The binder, an antibody Fv, covers a helical face of the Bacteroidota cell division protein FtsQ and a neighbouring loop, a surface that mixes charged and hydrophobic side chains.

Target sequence: MIAFIQHDKFWKAQVAQLDMNSRGEITILPQVTGQLVEFGSAVDFENKFRKLMIFYKEILPTRGWTRYKRINLEYDGQIIAE

Starting design: VH: QVQLQESGPGLVAPSQSLSITCTVSGFSLTNNAVNWVRQPPGKGLEWLGMIRHNGKTSYNSALKSRLSISKDNSKSQVFLKMNSLHTDDTARYYCARAKNDALDYWGQGTTVTVSS VL: DIVLTQSPASLSASVGETVTITCRASGNEPGFNAWYQQKQGKSPQLLVYYADALADGVPSRFSGSGSGTQYSLKINSLQPDDFGSYYCQHHLDNIFTFGGGTKLEIK

Predicted structure:
Amino acid sequence: MIAFIQHDKFWKAQVAQLDMNSRGEITILPQVTGQLVEFGSAVDFENKFRKLMIFYKEILPTRGWTRYKRINLEYDGQIIAE
Amino acid sequence: QVQLQESGPGLVAPSQSLSITCTVSGFSLTNNAVNWVRQPPGKGLEWLGMIRHNGKTSYNSALKSRLSISKDNSKSQVFLKMNSLHTDDTARYYCARAKNDALDYWGQGTTVTVSS
Amino acid sequence: DIVLTQSPASLSASVGETVTITCRASGNEPGFNAWYQQKQGKSPQLLVYYADALADGVPSRFSGSGSGTQYSLKINSLQPDDFGSYYCQHHLDNIFTFGGGTKLEIK
């Protein structure tokens, strides 16, 4: 996961802080917004980043960059944004 | 192995209610949403609704007044109820697991015929 | 609510040809795209998710592309087993929508 971020030009620029607790749960603070990304585990991280890329490139420009304060990726098969 | 299996009544009279059970295995209902989709004979797919990991639901707006989706996490079962049936509700009914904003595993479907 | 318009509604092609199916969402409503194949008498099967990611076990001759409200499914080197119906999907805010379908007939 760390190597993936460091080798991706967009994510290298956007991941301001990555934090992992003792249970292996990951939280990301992106540069572009004050959003909290509740990433969950690193399992399937490439698809989680692919989802986030679509969210930032396609969805947020239409719905508003400050529309969501918290994005939860912990549960399979859906994004929970608020 | 991820599996979903629908069980329904087969034949139902108009104006009555439809109840279908989806039994899942190979994944937990506390981690994945399950969706209901139907397909009338010779026609396309129509999304009916979804129940999420936390029990919250969403529905097709055109059908919302007649639909109820619930689940029992301990029995690995998801339930679809549709009221006030019409002959146009004749279809094959599927349950499907949501993953990566798509429906990656589908049941075989169960055919429901609404006829007098 | 959105409408997904699939084009074409049906097509015929020969084995070995390449075909492309398109999907458009109404009203400038971006979301998460997926594609499904349904062979006659069978359940749908996921082909593509997140616009261009292949589902497990899907041959590389299938590919997805697109962004925003416009997406495509391309099938290179058609095989006899590829005939059937294809559906696009849109997902946002816990609402799923299917396109009207495309019937692919192999000559």

Every structure and outcome here is computed, and none rests on a binding measurement. Numbering runs sequentially along each chain, not by an antibody scheme. Binder residues are marked heavy-chain or light-chain, and unmarked residues belong to FtsQ. Each candidate is built from and compared with the incumbent, the best design so far.

Problem: Light-chain Pro30 rests on Glu58 and Thr62, light-chain Leu92 on Ile59 and Arg63, and light-chain Asp93 forms a salt bridge with Arg63. What does light-chain Pro30Asp/Leu92Asn/Asp93Thr do?

Solution: It is expected to reduce affinity sharply. No reliable binding pose emerges, so contacts cannot explain why, though giving up hydrophobic packing and a charge pair together is a plausible cause.

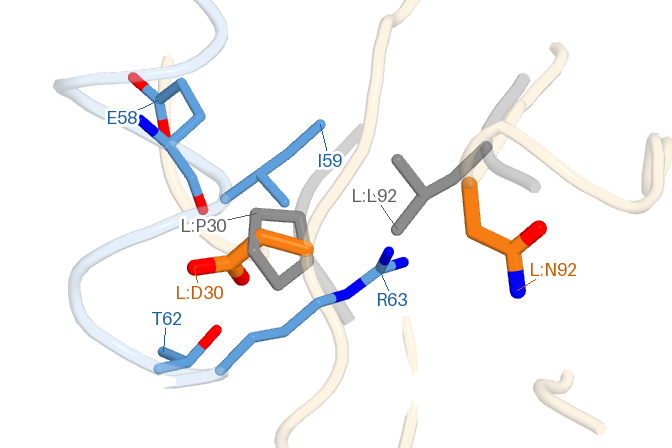
Light-chain Pro30Asp/Leu92Asn near Glu58, Ile59, Thr62 and Arg63, with old side chains gray, new ones orange and target residues blue. The close-ups each come from a single predicted structure, whose polar contacts are dashed; the text follows the consensus of the predictions, so the two can differ.

Problem: Heavy-chain Asn54 has no lasting target contact, while light-chain Phe32 lies against Lys51, Ile54 and Ile59. How does heavy-chain Asn54Asp with light-chain Phe32Leu fare?

Solution: The pair is expected to enhance affinity and becomes the incumbent. The aspartate makes no lasting contact, and the leucine keeps only Ile59. Elsewhere, heavy-chain Asn32 gains a hydrogen bond to Asp76, but heavy-chain Asp101 loses its salt bridge with Lys51. These contacts do not clearly explain the gain.

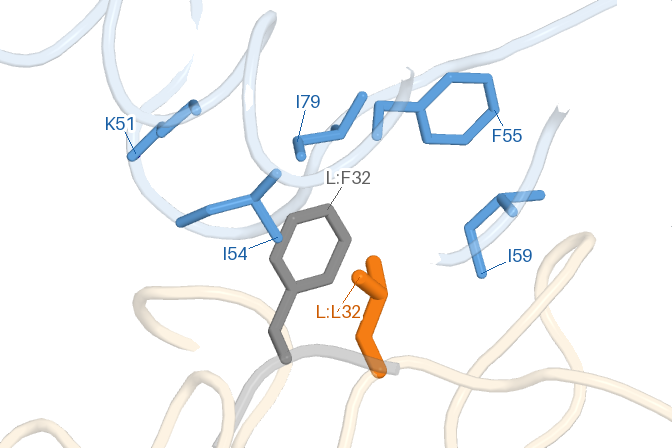
Light-chain Phe32Leu beside Lys51, Ile54, Phe55, Ile59 and Ile79.

Problem: Heavy-chain Asp101, in CDR-H3, touches Gln78 and hydrogen-bonds to the backbone of Gly77 and Ile79. Light-chain Leu32 touches Ile59, and light-chain Ala51 has no steady contact. What follows from heavy-chain Asp101Glu with light-chain Leu32Phe/Ala51Gly?

Solution: Enhanced affinity is expected, and all three replacements are carried forward. The longer glutamate keeps the loop contacts and reaches Lys51 for a salt bridge. The restored phenylalanine spreads across Lys51, Ile54, Phe55, Ile59 and Ile79, while the glycine stays out of contact. Both charge pairing and wider packing may contribute.

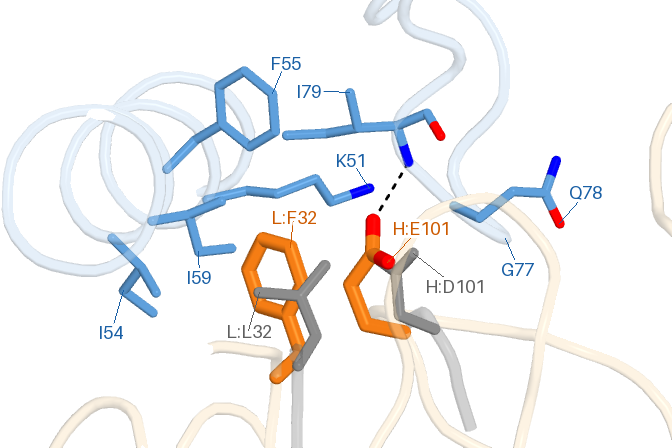
Heavy-chain Asp101Glu and light-chain Leu32Phe among Lys51, Ile54, Phe55, Ile59 and Gly77 to Ile79.

Problem: In CDR-L2, light-chain Tyr50 hydrogen-bonds to Asn47 and lies along Asn47, Arg50, Lys51 and Ile54. Light-chain Asp52 pairs with Arg50. What about light-chain Tyr50Leu/Asp52Ala?

Solution: This candidate is expected to reduce affinity greatly. Leucine touches the same residues but cannot make the hydrogen bond, and alanine drops the salt bridge. Packing alone seems insufficient here.

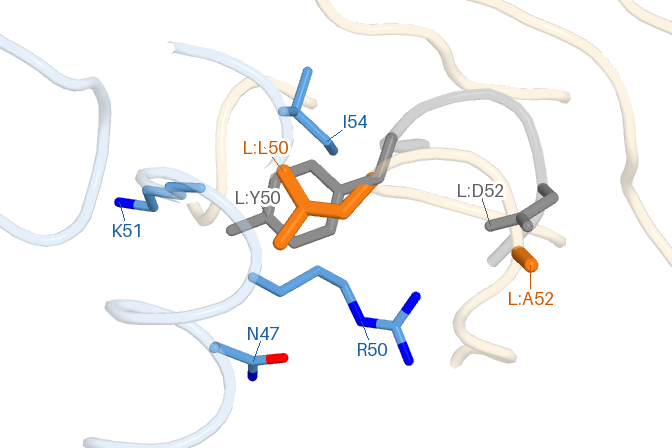
Light-chain Tyr50Leu/Asp52Ala facing Asn47, Arg50, Lys51 and Ile54.

Problem: Heavy-chain Glu101 links Lys51 to the target loop, and light-chain Phe32 covers the hydrophobic patch around Ile54. What happens with heavy-chain Glu101Gln and light-chain Phe32Ile?

Solution: A steep reduction in affinity is expected. The model finds no dependable pose, leaving the lost charge and lost aromatic ring as suspects only.

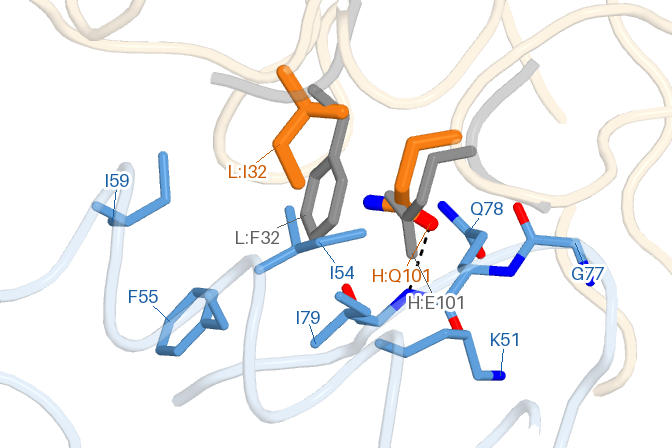
Heavy-chain Glu101Gln and light-chain Phe32Ile near Lys51, Ile54, Phe55, Ile59 and Gly77 to Ile79.

Problem: Light-chain Tyr50 lies against Arg50 and Lys51, and light-chain Leu92 against Ile59 and Arg63. How does light-chain Tyr50Arg/Leu92Ile compare?

Solution: It is expected to reduce affinity heavily. Isoleucine keeps the leucine's contacts. Arginine still bonds to Asn47 but brings positive charge close to Arg50 and Lys51, and the salt bridges to both disappear. Repulsion is a likely contributor.

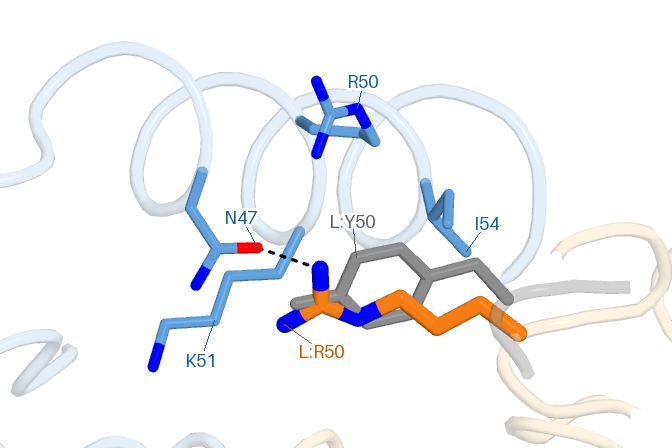
Light-chain Tyr50Arg beside Asn47, Arg50, Lys51 and Ile54.

Problem: Heavy-chain Arg52 touches Ile80, light-chain Pro30 touches Ile59, Thr62 and Arg63, and light-chain Tyr50 bonds to Asn47. What comes of heavy-chain Arg52Lys with light-chain Pro30Met/Tyr50Leu?

Solution: Together they are expected to reduce affinity by a wide margin. Lysine leaves Ile80 and only grazes Gln78, methionine lies on Glu58 and Thr62, and leucine loses Asn47. Any of these changes could matter.

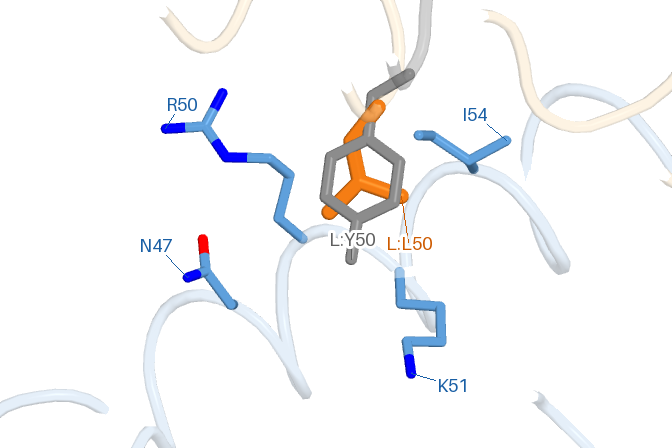
Light-chain Tyr50Leu next to Asn47, Arg50, Lys51 and Ile54.

Problem: Light-chain Gly31 only brushes Ile59, and light-chain Tyr50 spans the helix from Asn47 to Ile54. What is the effect of light-chain Gly31Thr/Tyr50Asp?

Solution: The expected reduction in affinity is large. Threonine likewise brushes Ile59. Aspartate forms salt bridges with Arg50 and Lys51 but loses Asn47, suggesting that complementary charge cannot stand in for tyrosine's broad ring and hydroxyl.

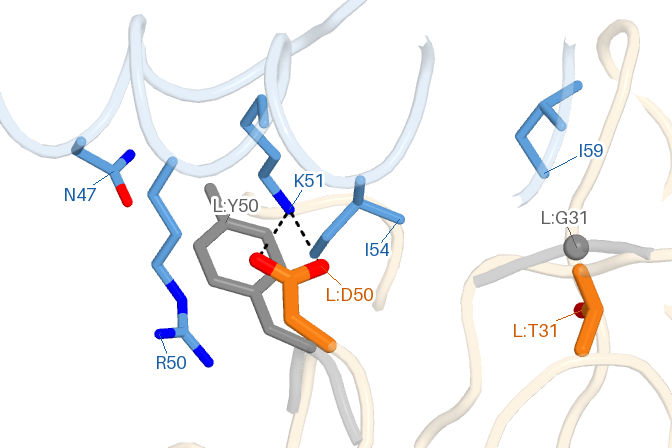
Light-chain Gly31Thr/Tyr50Asp with Asn47, Arg50, Lys51, Ile54 and Ile59.

Problem: Heavy-chain Lys99 rests on Asp76, and heavy-chain Glu101 pairs with Lys51. Where does heavy-chain Lys99Leu/Glu101Asp lead?

Solution: It is expected to reduce affinity. Leucine still touches Asp76 but offers no opposite charge. Aspartate holds the loop while losing Lys51, so side-chain length probably matters in this pose.

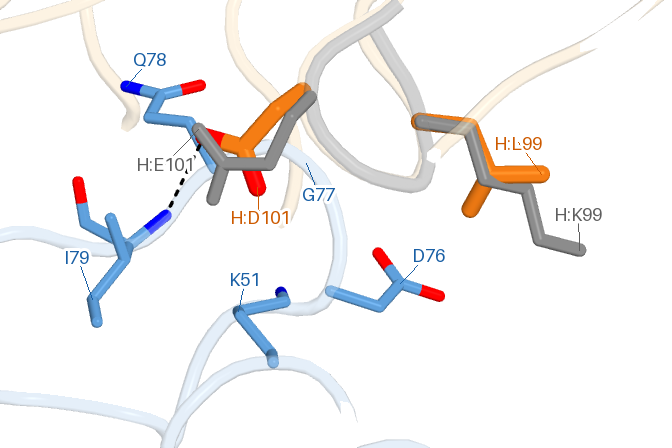
Heavy-chain Lys99Leu/Glu101Asp near Lys51 and Asp76 to Ile79.

Problem: Heavy-chain Asn100 hydrogen-bonds to Asn47 and, backbone to backbone, to Asp76. Heavy-chain Glu101 binds Lys51 and the loop. What does heavy-chain Asn100Asp/Glu101Tyr bring?

Solution: A major reduction in affinity is expected. Aspartate makes only glancing contacts. Tyrosine lies against Lys51, Gln78 and Ile79, but the salt bridge and the Gly77 bond are gone. Bulk apparently does not make up for these polar links.

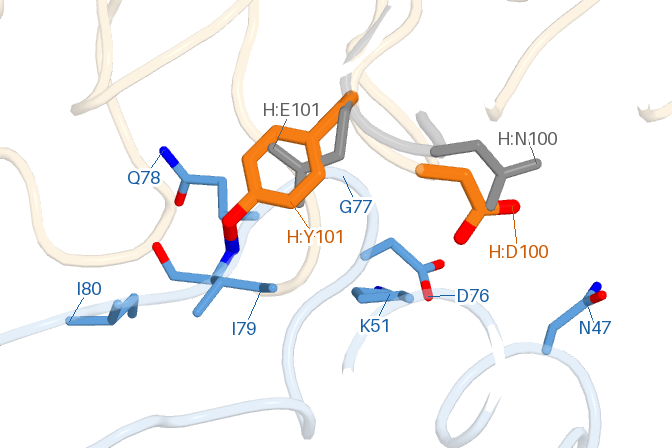
Heavy-chain Asn100Asp/Glu101Tyr near Asn47, Lys51 and Asp76 to Ile80.

Problem: Heavy-chain Ala98 sits on Gly77, heavy-chain Lys99 on Asp76 and light-chain His91 on Gln78. How does heavy-chain Ala98Val/Lys99Asn with light-chain His91Tyr perform?

Solution: The combination is expected to reduce affinity. Valine adds contact with Gln78, which the tyrosine also touches. The new asparagine scarcely meets Asp76, and heavy-chain Asn32 loses its bond there, so a looser hold on Asp76 may be responsible.

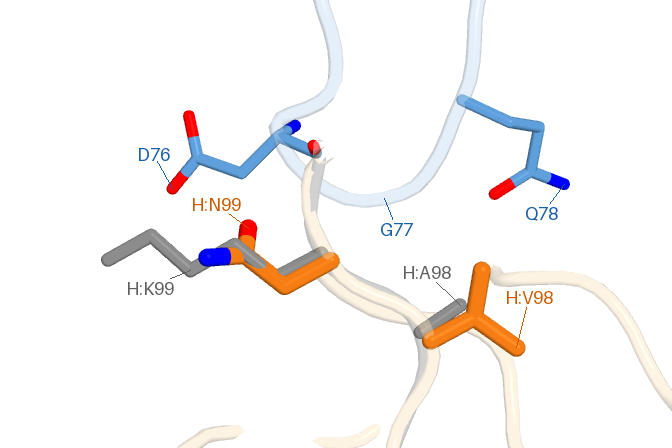
Heavy-chain Ala98Val/Lys99Asn against Asp76, Gly77 and Gln78.

Problem: Heavy-chain Arg52 contacts Ile80, heavy-chain Asn100 bonds to Asn47 and Asp76, and light-chain Pro30 lies on Ile59, Thr62 and Arg63. What results from heavy-chain Arg52Trp/Asn100Gln with light-chain Pro30Asp?

Solution: These replacements are expected to reduce affinity severely. Tryptophan covers Gln78 and Ile80, while glutamine loses the Asn47 bond. Aspartate bonds to Thr62 but sits against Glu58. The lost bond and the neighbouring acids may both count.

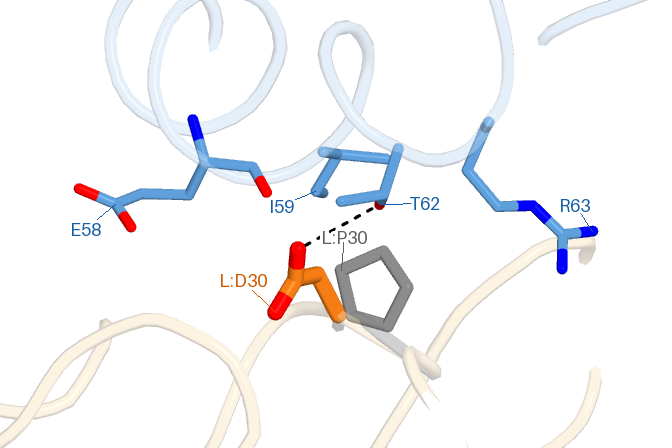
Light-chain Pro30Asp beside Glu58, Ile59, Thr62 and Arg63.

Problem: Heavy-chain Asn32 hydrogen-bonds to Asp76, and light-chain Asp93 engages Arg63 and Tyr68. What about heavy-chain Asn32Asp with light-chain Asp93Leu?

Solution: Affinity is expected to stay about level, and the incumbent remains. The new aspartate sits near the like-charged Asp76, and leucine trades polar bonds for packing on Tyr68. That packing might offset the losses, but the contacts leave this unsettled.

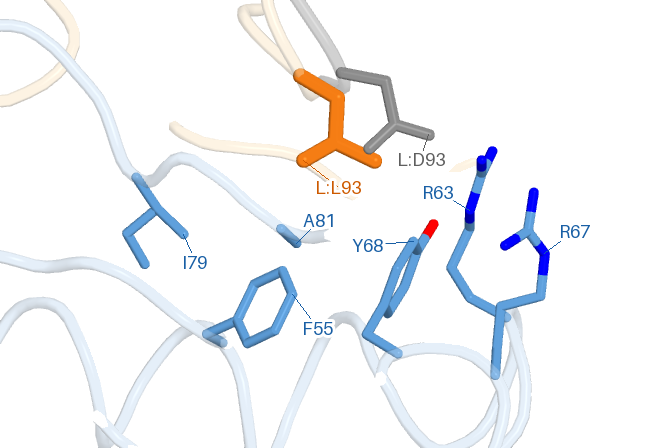
Light-chain Asp93Leu among Phe55, Arg63, Arg67, Tyr68, Ile79 and Ala81.

Problem: Heavy-chain Arg52, in CDR-H2, touches Ile80, and light-chain His91, in CDR-L3, touches Gln78. What does heavy-chain Arg52Leu with light-chain His91Tyr do?

Solution: This candidate is expected to enhance affinity and becomes the incumbent. Leucine offers Ile80 a compact hydrophobic partner, and tyrosine keeps Gln78 while adding a hydrogen bond to the Ile79 backbone. That bond was not gained in the earlier candidate with this tyrosine, so its value may depend on its surroundings. Neither replacement can claim sole credit.

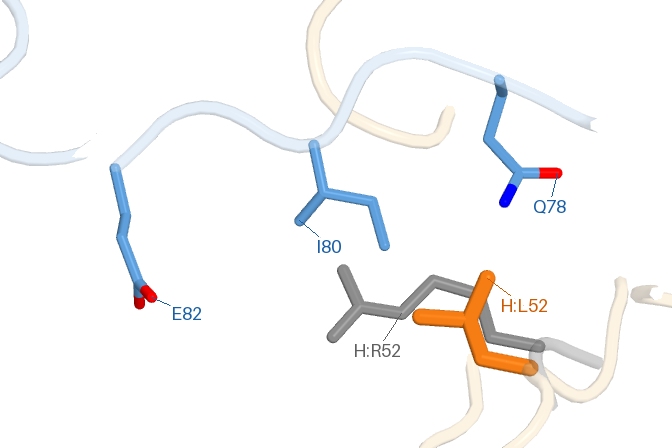
Heavy-chain Arg52Leu near Gln78, Ile80 and Glu82.

Problem: Heavy-chain Ala98 rests on Gly77, and light-chain Gly31 just skims Ile59. How does heavy-chain Ala98Met with light-chain Gly31Arg turn out?

Solution: It is expected to reduce affinity drastically. Methionine shifts to Asp76, heavy-chain Lys99 loses its salt bridge there, and the new arginine approaches the like-charged Arg63. Crowding and repulsion are both plausible.

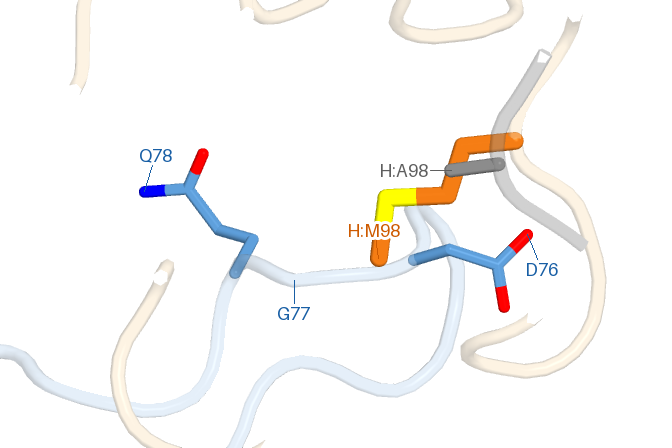
Heavy-chain Ala98Met beside Asp76, Gly77 and Gln78.

Problem: Heavy-chain Glu101 pairs with Lys51 and bonds to the loop backbone, while light-chain Phe32 covers Lys51, Ile54, Phe55, Ile59 and Ile79. What follows from heavy-chain Glu101Arg with light-chain Phe32Tyr?

Solution: A large reduction in affinity is expected. Arginine pairs with Asp76 but puts positive charge beside Lys51 and abandons Gly77 and Ile79. Tyrosine bonds to the Lys51 backbone yet loses Phe55 and Ile79. The new bonds probably fail to repay those losses.

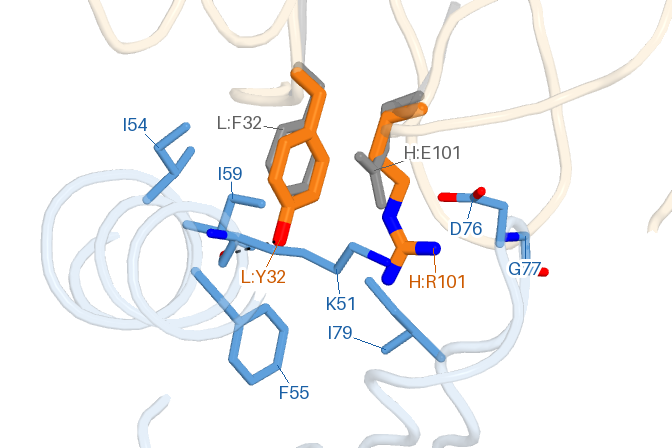
Heavy-chain Glu101Arg and light-chain Phe32Tyr among Lys51, Ile54, Phe55, Ile59, Asp76, Gly77 and Ile79.

The best design carries heavy-chain Arg52Leu/Asn54Asp/Asp101Glu and light-chain Ala51Gly/His91Tyr. Its modelled interface is confident, and it is expected to enhance affinity greatly over the start.

Final design: VH: QVQLQESGPGLVAPSQSLSITCTVSGFSLTNNAVNWVRQPPGKGLEWLGMILHDGKTSYNSALKSRLSISKDNSKSQVFLKMNSLHTDDTARYYCARAKNEALDYWGQGTTVTVSS VL: DIVLTQSPASLSASVGETVTITCRASGNEPGFNAWYQQKQGKSPQLLVYYGDALADGVPSRFSGSGSGTQYSLKINSLQPDDFGSYYCQHYLDNIFTFGGGTKLEIK

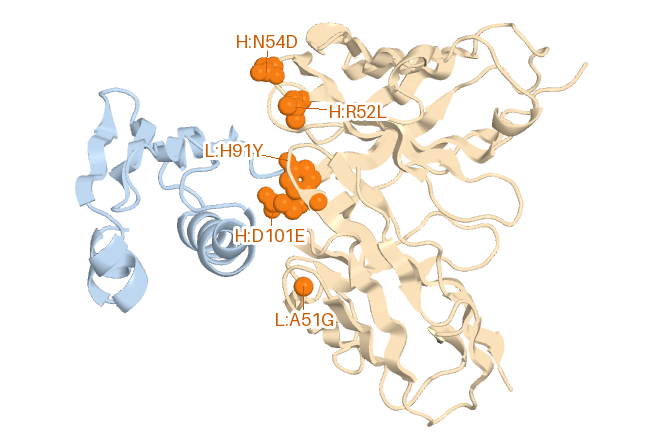
The final complex, with FtsQ pale blue, the binder pale orange and side chains that differ from the start as orange spheres.

Although replacements were never tested singly, the predictions favor a consistent pattern. Along the helices, they favor light-chain Tyr50 across Asn47 to Ile54, light-chain Asp52 opposite Arg50, and light-chain Phe32 on the hydrophobic patch, with light-chain Pro30 and Leu92 packing around Ile59.

At the loop, they favor heavy-chain Glu101, an acid long enough to reach Lys51 while holding the backbone, and heavy-chain Asn100 bonded to Asn47. They also favor small heavy-chain Ala98 over Gly77, positive heavy-chain Lys99 by Asp76, and the pairing of heavy-chain Leu52 on Ile80 with light-chain Tyr91 bonded to Ile79.

They disfavor positive charge near Arg50, Lys51 or Arg63, an acid at light-chain position 30, and giving up either light-chain Tyr50 or heavy-chain Glu101.